Substitutions in a nanobody designed against ZapA

The target is cell division protein ZapA from Synergistota: MTSSLRDVTIKVGRSVYHVRTSLDDESLLRVTTLMAEFTGELEHTLDQEKILLLLCLQLGWTLERIRSKIDGISEELEEQ

The starting nanobody, numbered sequentially along its chain, is: QVQLQESGGGLVQAGGSLRLSCAASGNYFELFAMGWYRQAPGKERELVASITSDGSTNYADSVKGRFTISRDNAKNTVYLQMNSLKPEDTAVYYCAALPEVTLEDSDGRSVYALYWGQGTQVTVSS

Backbone model:
């Protein structure tokens, strides 16, 4: 099953990390692709710490926006 | 990687209209803010219009009421409708993919765009 830990290599910005994770291959590909697309040209202009900070802020903001949309939909359904 | 390709530039008489398009590659277009910038000869590149991932828009004062930015997430495309064009609008227009969260570096400059297009020329004759 997909809950077992596996050794993988992940590139984020300028750096490559060797980690163990329980993510399956499809989930890992989706997550790393998302992170790479939000890094863009920044790996050529920012140091790694700032790349990671911006990525955290971008992903955190995106998650909060999605949560707010879900809350708005739930409230509309309860008022029907 | 995301690539951006502008089209729709050209020569037009003052008072005329043009519609610019920017096609984006990538898997997460719907999550980016997008912008149109322009650069006239001898001037710095300036923001013309931007649109957030959920459709909120912002415009430079010089183009408000004349230009409209829009996006079609199904086609991975952002548009700039330019009406009532003036000679002052003459510039190379660039599409950009933007973070929705910006950081300023220590000397006050904005964090850079994530991706840029190659630009399309708009020339407005009097």

All structures and changes in binding described here are computed predictions, not measurements.

Trial 1 makes the substitution P99V in the nanobody's CDR3, where the proline only grazes ZapA's Gln58. Predicted binding is greatly reduced. The variant cannot be placed on the target with any confidence, which suggests that the rigid proline matters for the shape of the loop. The starting design remains the current lead.

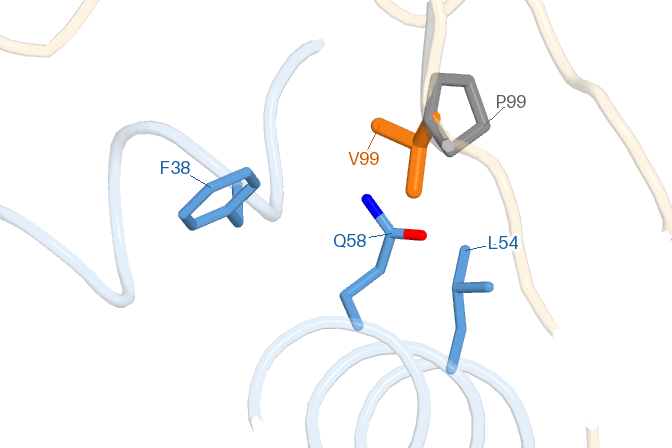
P99V laid onto the earlier design's pose, with the old side chain gray, the new one orange, and target residues Phe38, Leu54 and Gln58 blue. Throughout, dashed lines are the polar contacts of just the one model drawn; the discussion ignores those that don't recur across predictions.

In trial 2, Y115W replaces a CDR3 tyrosine that lies against target Glu37 and Gly40 and hydrogen bonds to the Glu37 backbone. The variant is a better predicted binder and becomes the current lead. Tryptophan keeps those contacts and also reaches target Glu41, although the nanobody's Val101 stops packing against target Gln58. The larger ring probably covers more of the helix while still offering a hydrogen bond donor.

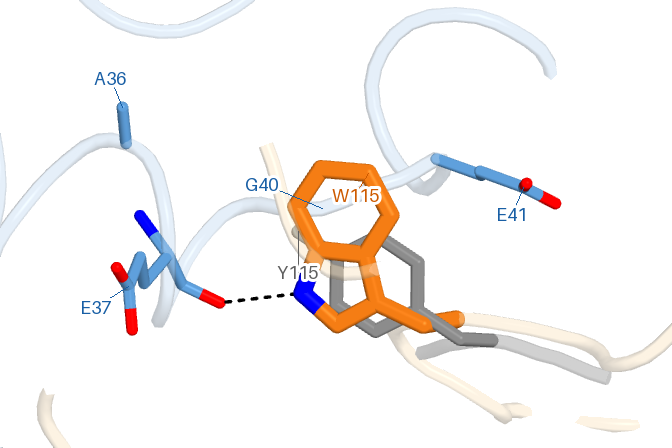
Y115W beside target Glu37, Gly40 and Glu41.

Trial 3, W115A, removes that ring from its place over target Glu37, Gly40 and Glu41. This design is expected to be a weaker binder. Alanine only brushes Glu41 and loses the hydrogen bond. A new contact between the nanobody's Leu114 and target Thr39 apparently cannot make up for the missing ring.

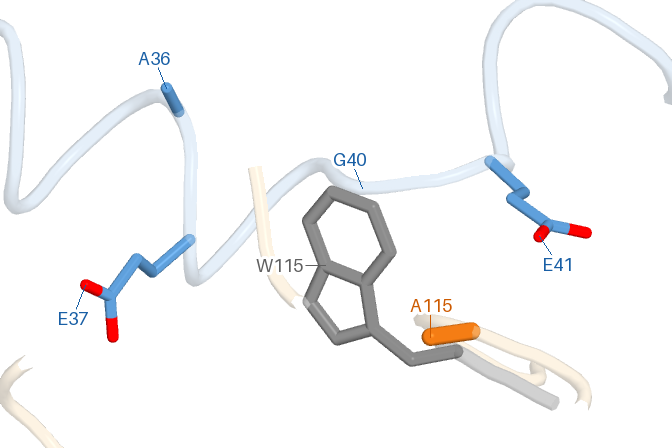
W115A with target Glu37, Gly40 and Glu41.

Trial 4 introduces L103T at a CDR3 leucine resting on target Leu54. Predicted binding is essentially unchanged, and the substitution is not kept. Threonine still meets Leu54, so its methyl group may supply enough nonpolar surface.

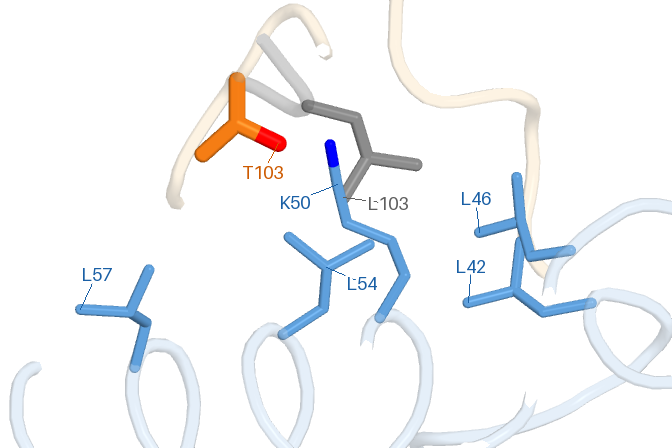
L103T near target Lys50, Leu54 and Leu57.

Trial 5 moves to CDR1 with N27Y. The asparagine hydrogen bonds to target Glu37 through both its backbone and its side chain. The variant is predicted to bind about as well as the current lead, which stays in place. Tyrosine retains the backbone bond and leans on target Thr33, plausibly an even trade for the side-chain bond.

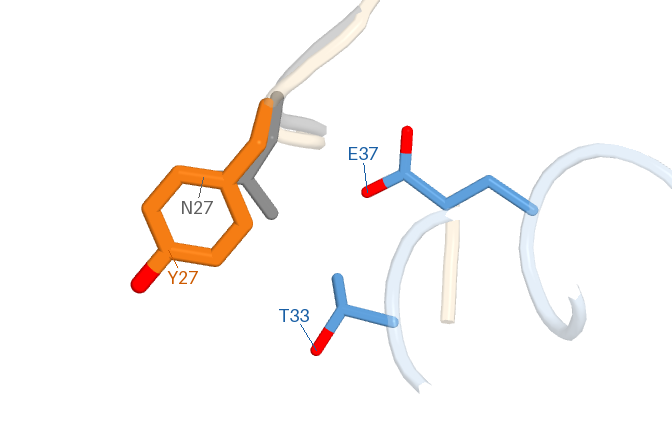
N27Y beside target Thr33 and Glu37.

Trial 6 combines two CDR3 substitutions, E100N+W115Y. In the current lead, Glu100 rests on target Trp61, while Trp115 covers target Glu37, Gly40 and Glu41. The result is a much poorer predicted binder. Asn100 keeps the Trp61 contact and adds a backbone hydrogen bond to target Gln58, but Tyr115 no longer reaches Glu41, and the nanobody's Val2, Asn27 and Tyr28 lose contacts along the same helix. Restoring tyrosine undoes the earlier gain, and the size of the drop suggests that losing the glutamate also costs something.

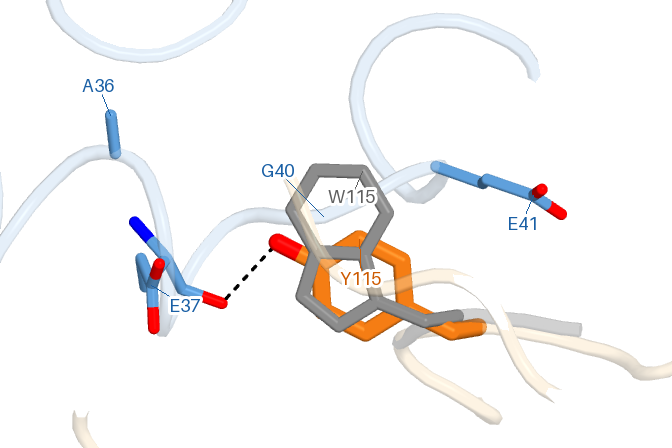
W115Y, one of the pair, with target Glu37, Gly40 and Glu41.

In trial 7, G26R+Y28F alters CDR1. Gly26 hardly meets target Glu37, whereas Tyr28 lies across target Thr33, Leu34 and Glu37 and bonds to Glu37 through its backbone. Predicted binding is reduced. Arg26 forms a salt bridge with Glu37, but Phe28 has no stable contact and the nanobody's Asn27 loses its hydrogen bonds. The new charge pair seems not to repay the disturbance to the loop, though either substitution could be responsible.

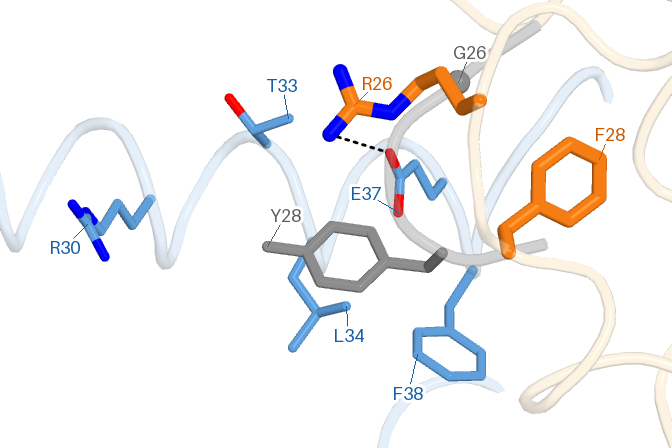
G26R+Y28F near target Thr33, Leu34 and Glu37.

Trial 8 is F32G+P99W. Phe32 in CDR1 sits against target Glu37 and Phe38, and Pro99 in CDR3 now presses on target Gln58. The variant is expected to be a far weaker binder, and no reliable bound arrangement emerges. Removing an aromatic contact and forcing bulk into the proline's place could each be disruptive, and this trial cannot separate them.

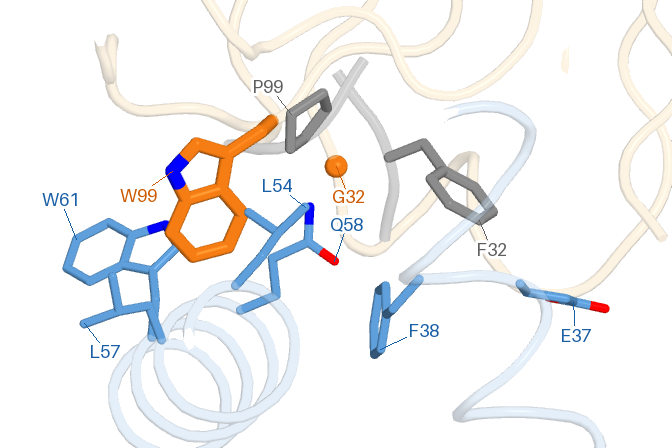
F32G+P99W with target Glu37, Phe38 and Gln58.

Trial 9, N27H, returns to the CDR1 asparagine that hydrogen bonds to target Glu37. Predicted binding stays about the same, so asparagine is retained. Histidine preserves the bonding to Glu37 and touches target Thr33. Elsewhere, the nanobody's Tyr28 gains a bond to the backbone of target Arg30, while its Asp105 leaves target Lys50. Position 27 may be tolerant because every residue tried keeps the backbone bond.

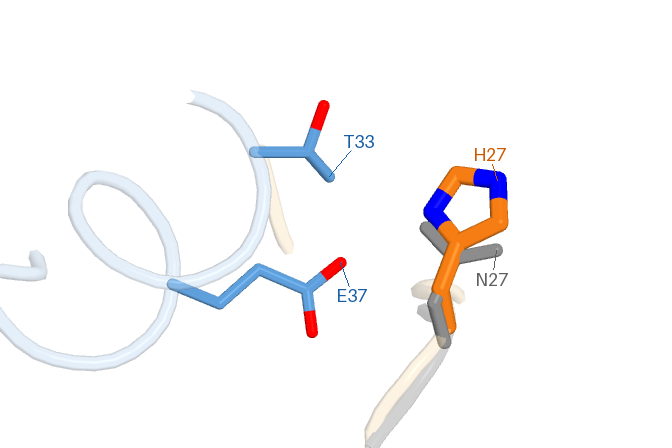
N27H beside target Thr33 and Glu37.

Trial 10 makes W115T, replacing the CDR3 ring that spans target Glu37, Gly40 and Glu41. The variant is a poorer predicted binder. Threonine merely skims Gly40 and Glu41 and makes no bond to the Glu37 backbone. Taken with the alanine result, this suggests that a short side chain lacks the necessary reach, even when it carries a hydroxyl.

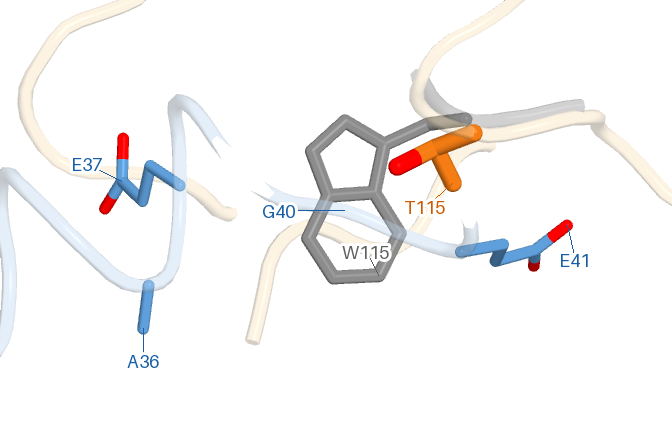
W115T with target Glu37, Gly40 and Glu41.

In trial 11, S53T adds a methyl group to a CDR2 serine that has only slight contact with target Arg65 in the current lead. There is no appreciable change in predicted binding, and serine stays. Threonine packs against Arg65, but a small contact with a flexible side chain is probably worth little.

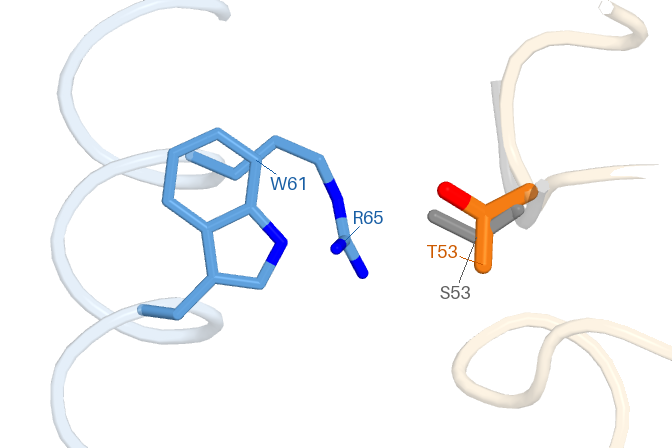
S53T near target Trp61 and Arg65.

Trial 12 brings E104R+A113P to CDR3. Glu104 has no lasting contact with ZapA, and Ala113 only grazes target Leu42. Predicted binding is improved, and both substitutions join Trp115 in the current lead. Neither new residue touches the target more than its predecessor, although the nanobody's Leu103 takes over from its Asp105 against target Lys50. The contacts do not explain the gain. Proline may stiffen the loop, or the charge reversal may suit an acidic target, but neither effect is isolated.

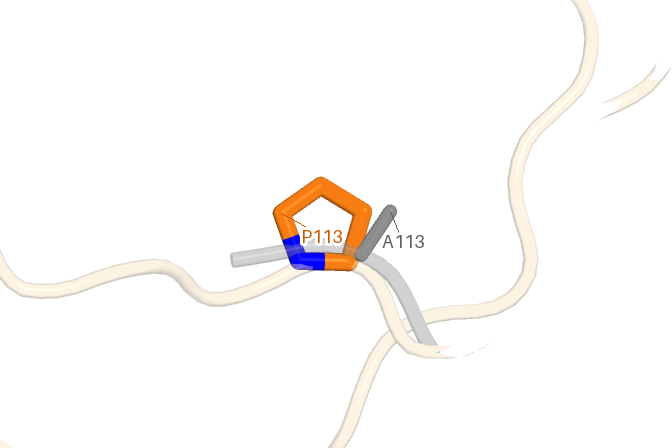
A113P, one of the pair, with no target residue close enough to be drawn.

Trial 13 is F32Y+E100N. Phe32 in CDR1 rests on target Glu37 and Phe38, while Glu100 in CDR3 now hydrogen bonds to target Trp61 and forms a salt bridge with target Arg65. This design is expected to be a much weaker binder. Tyr32 gains hydrogen bonds to Glu37, and Asn100 lies against Trp61 with a backbone bond to target Gln58, but the salt bridge is gone. Both variants containing E100N fare badly, which hints that the charge matters, although each carries a second substitution.

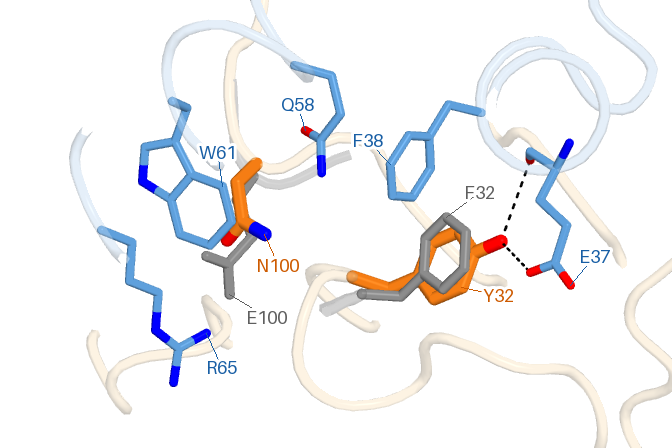
F32Y+E100N with target Glu37, Phe38, Gln58, Trp61 and Arg65.

Trial 14, L31Y, enlarges a CDR1 leucine that contacts target Phe38 and Thr62 and bonds through its backbone to target Arg65. The variant is neither a better nor a poorer predicted binder to any clear degree, and it is not carried forward. Tyrosine keeps the packing and extends to target Ile66, but the Arg65 bond disappears, as does the bond from the nanobody's Glu100 to target Trp61. The gains and losses may cancel.

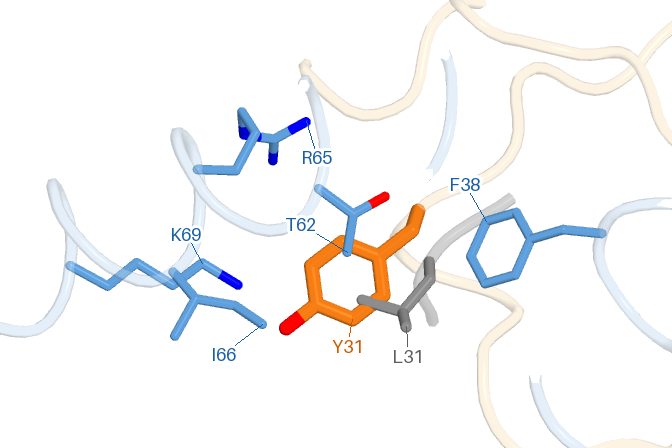
L31Y among target Phe38, Thr62, Arg65 and Ile66.

Trial 15 applies P99V to the current lead, whose CDR3 proline sits against target Gln58. Predicted binding falls sharply, and again the nanobody has no dependable placement. The substitutions gained since trial 1 do not appear to relieve the loop's need for this proline.

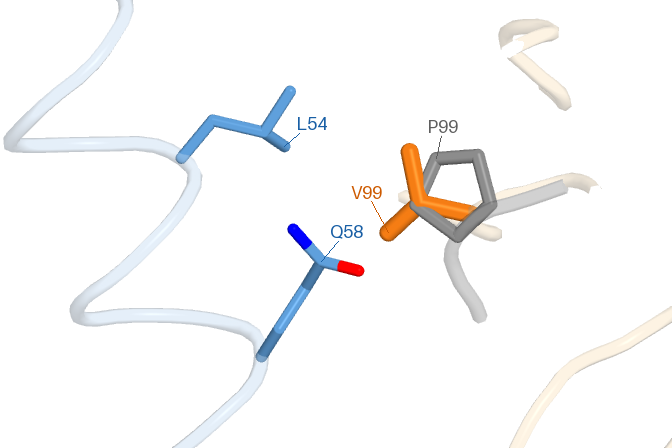
P99V laid onto the earlier design's pose, with target Leu54 and Gln58.

In trial 16, L31D puts a charge where the CDR1 leucine meets target Phe38, Thr62 and Arg65. The result is a poorer predicted binder. Aspartate forms a salt bridge with Arg65 and backbone bonds to target Gln58 and Trp61, and the nanobody's Glu30 pairs with target Arg65 and Lys69. However, position 31 leaves Phe38, and the nanobody's Ser53, Pro99 and Glu100 lose contacts. Since leucine and tyrosine both cover Phe38, that nonpolar contact seems more valuable than the added salt bridges.

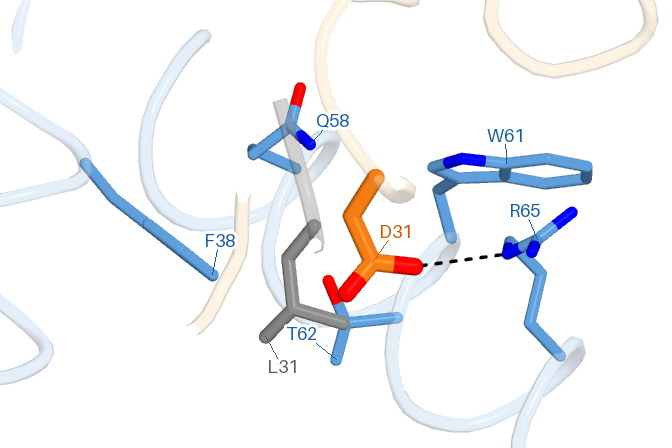
L31D with target Phe38, Gln58, Trp61, Thr62 and Arg65.

Trial 17 makes P113Y at the CDR3 proline that lightly touches target Leu42. Predicted binding is reduced. Tyrosine engages Leu42 no more closely, while the nanobody's Val111 replaces its Tyr112 against target Leu46. Position 113 therefore probably acts through loop shape and the placement of its neighbours.

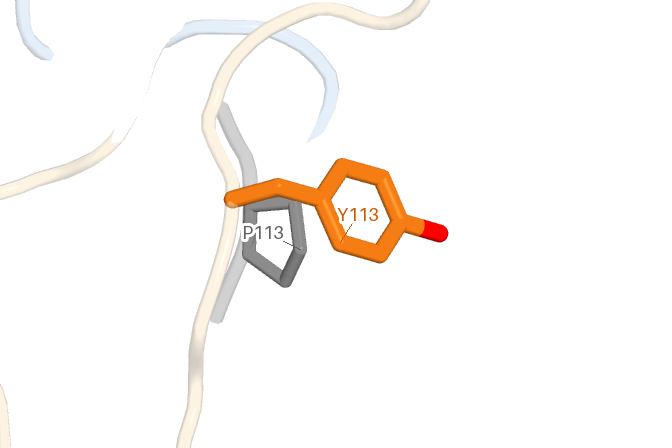
P113Y, with no target residue near enough to be shown.

Trial 18, L114M, changes a CDR3 leucine that nestles against target Phe38 and Leu42 and shares a backbone-to-backbone hydrogen bond with target Glu41. The variant is expected to be a weaker binder. Methionine keeps all of these, and the nanobody's Glu100 and Val101 even gain backbone bonds to target Gln58, so the contacts offer no explanation. Branched, less flexible leucine may simply fit better.

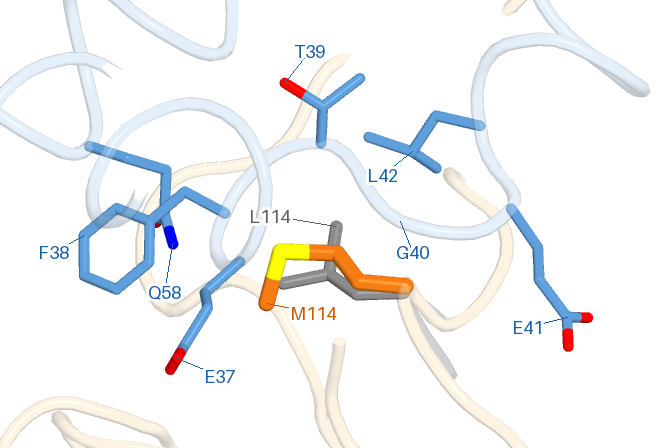
L114M beside target Phe38, Glu41 and Leu42.

In trial 19, Y112F removes the hydroxyl from a CDR3 tyrosine lying on target Leu42 and Leu46. This gives a poorer predicted binder. Phenylalanine holds Leu46 but loses Leu42, suggesting that the hydroxyl helps the side chain span both.

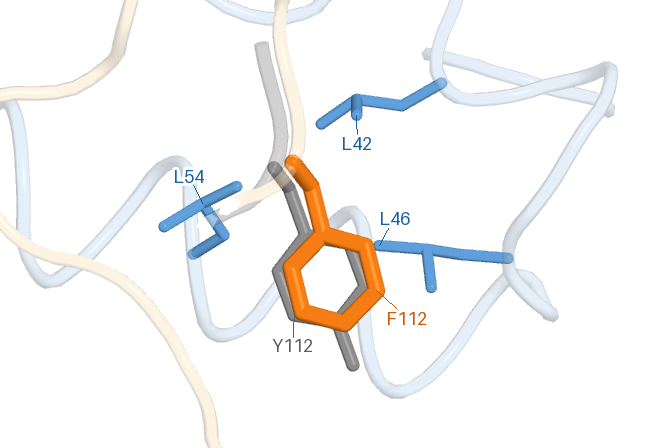
Y112F near target Leu42, Leu46 and Leu54.

The best design overall comes from trial 12 and carries E104R+A113P+Y115W. It is expected to be a much stronger binder than the starting nanobody, although its interface is modelled with only moderate confidence.

Its sequence is: QVQLQESGGGLVQAGGSLRLSCAASGNYFELFAMGWYRQAPGKERELVASITSDGSTNYADSVKGRFTISRDNAKNTVYLQMNSLKPEDTAVYYCAALPEVTLRDSDGRSVYPLWWGQGTQVTVSS

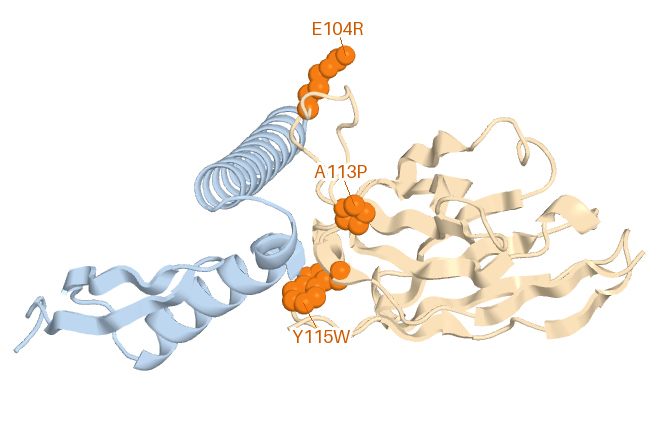
The final complex, with ZapA pale blue, the nanobody pale orange, and the side chains of E104R+A113P+Y115W as orange spheres.

The predictions favor a binder that covers ZapA's nonpolar helical surface and hydrogen bonds around its Glu37. In CDR3, position 115 does best with a large aromatic donor, tryptophan above tyrosine. Leucine at 114 and tyrosine at 112 suit the patch formed by target Phe38, Leu42 and Leu46, where even close substitutes lower predicted binding. Prolines at 99 and 113 are favored, probably for loop shape, and glutamate at 100 appears well matched to target Trp61 and Arg65.

In CDR1, the predictions favor a side chain at 31 that can cover target Phe38. They also support keeping the nanobody's Tyr28 and Phe32, although that evidence, like the case for its Glu100 and Arg104, comes only from paired substitutions. Binder positions 27, 53 and 103 tolerate the alternatives tried. The changes to avoid are shrinking position 115, replacing either proline, and adding salt bridges at the expense of existing packing.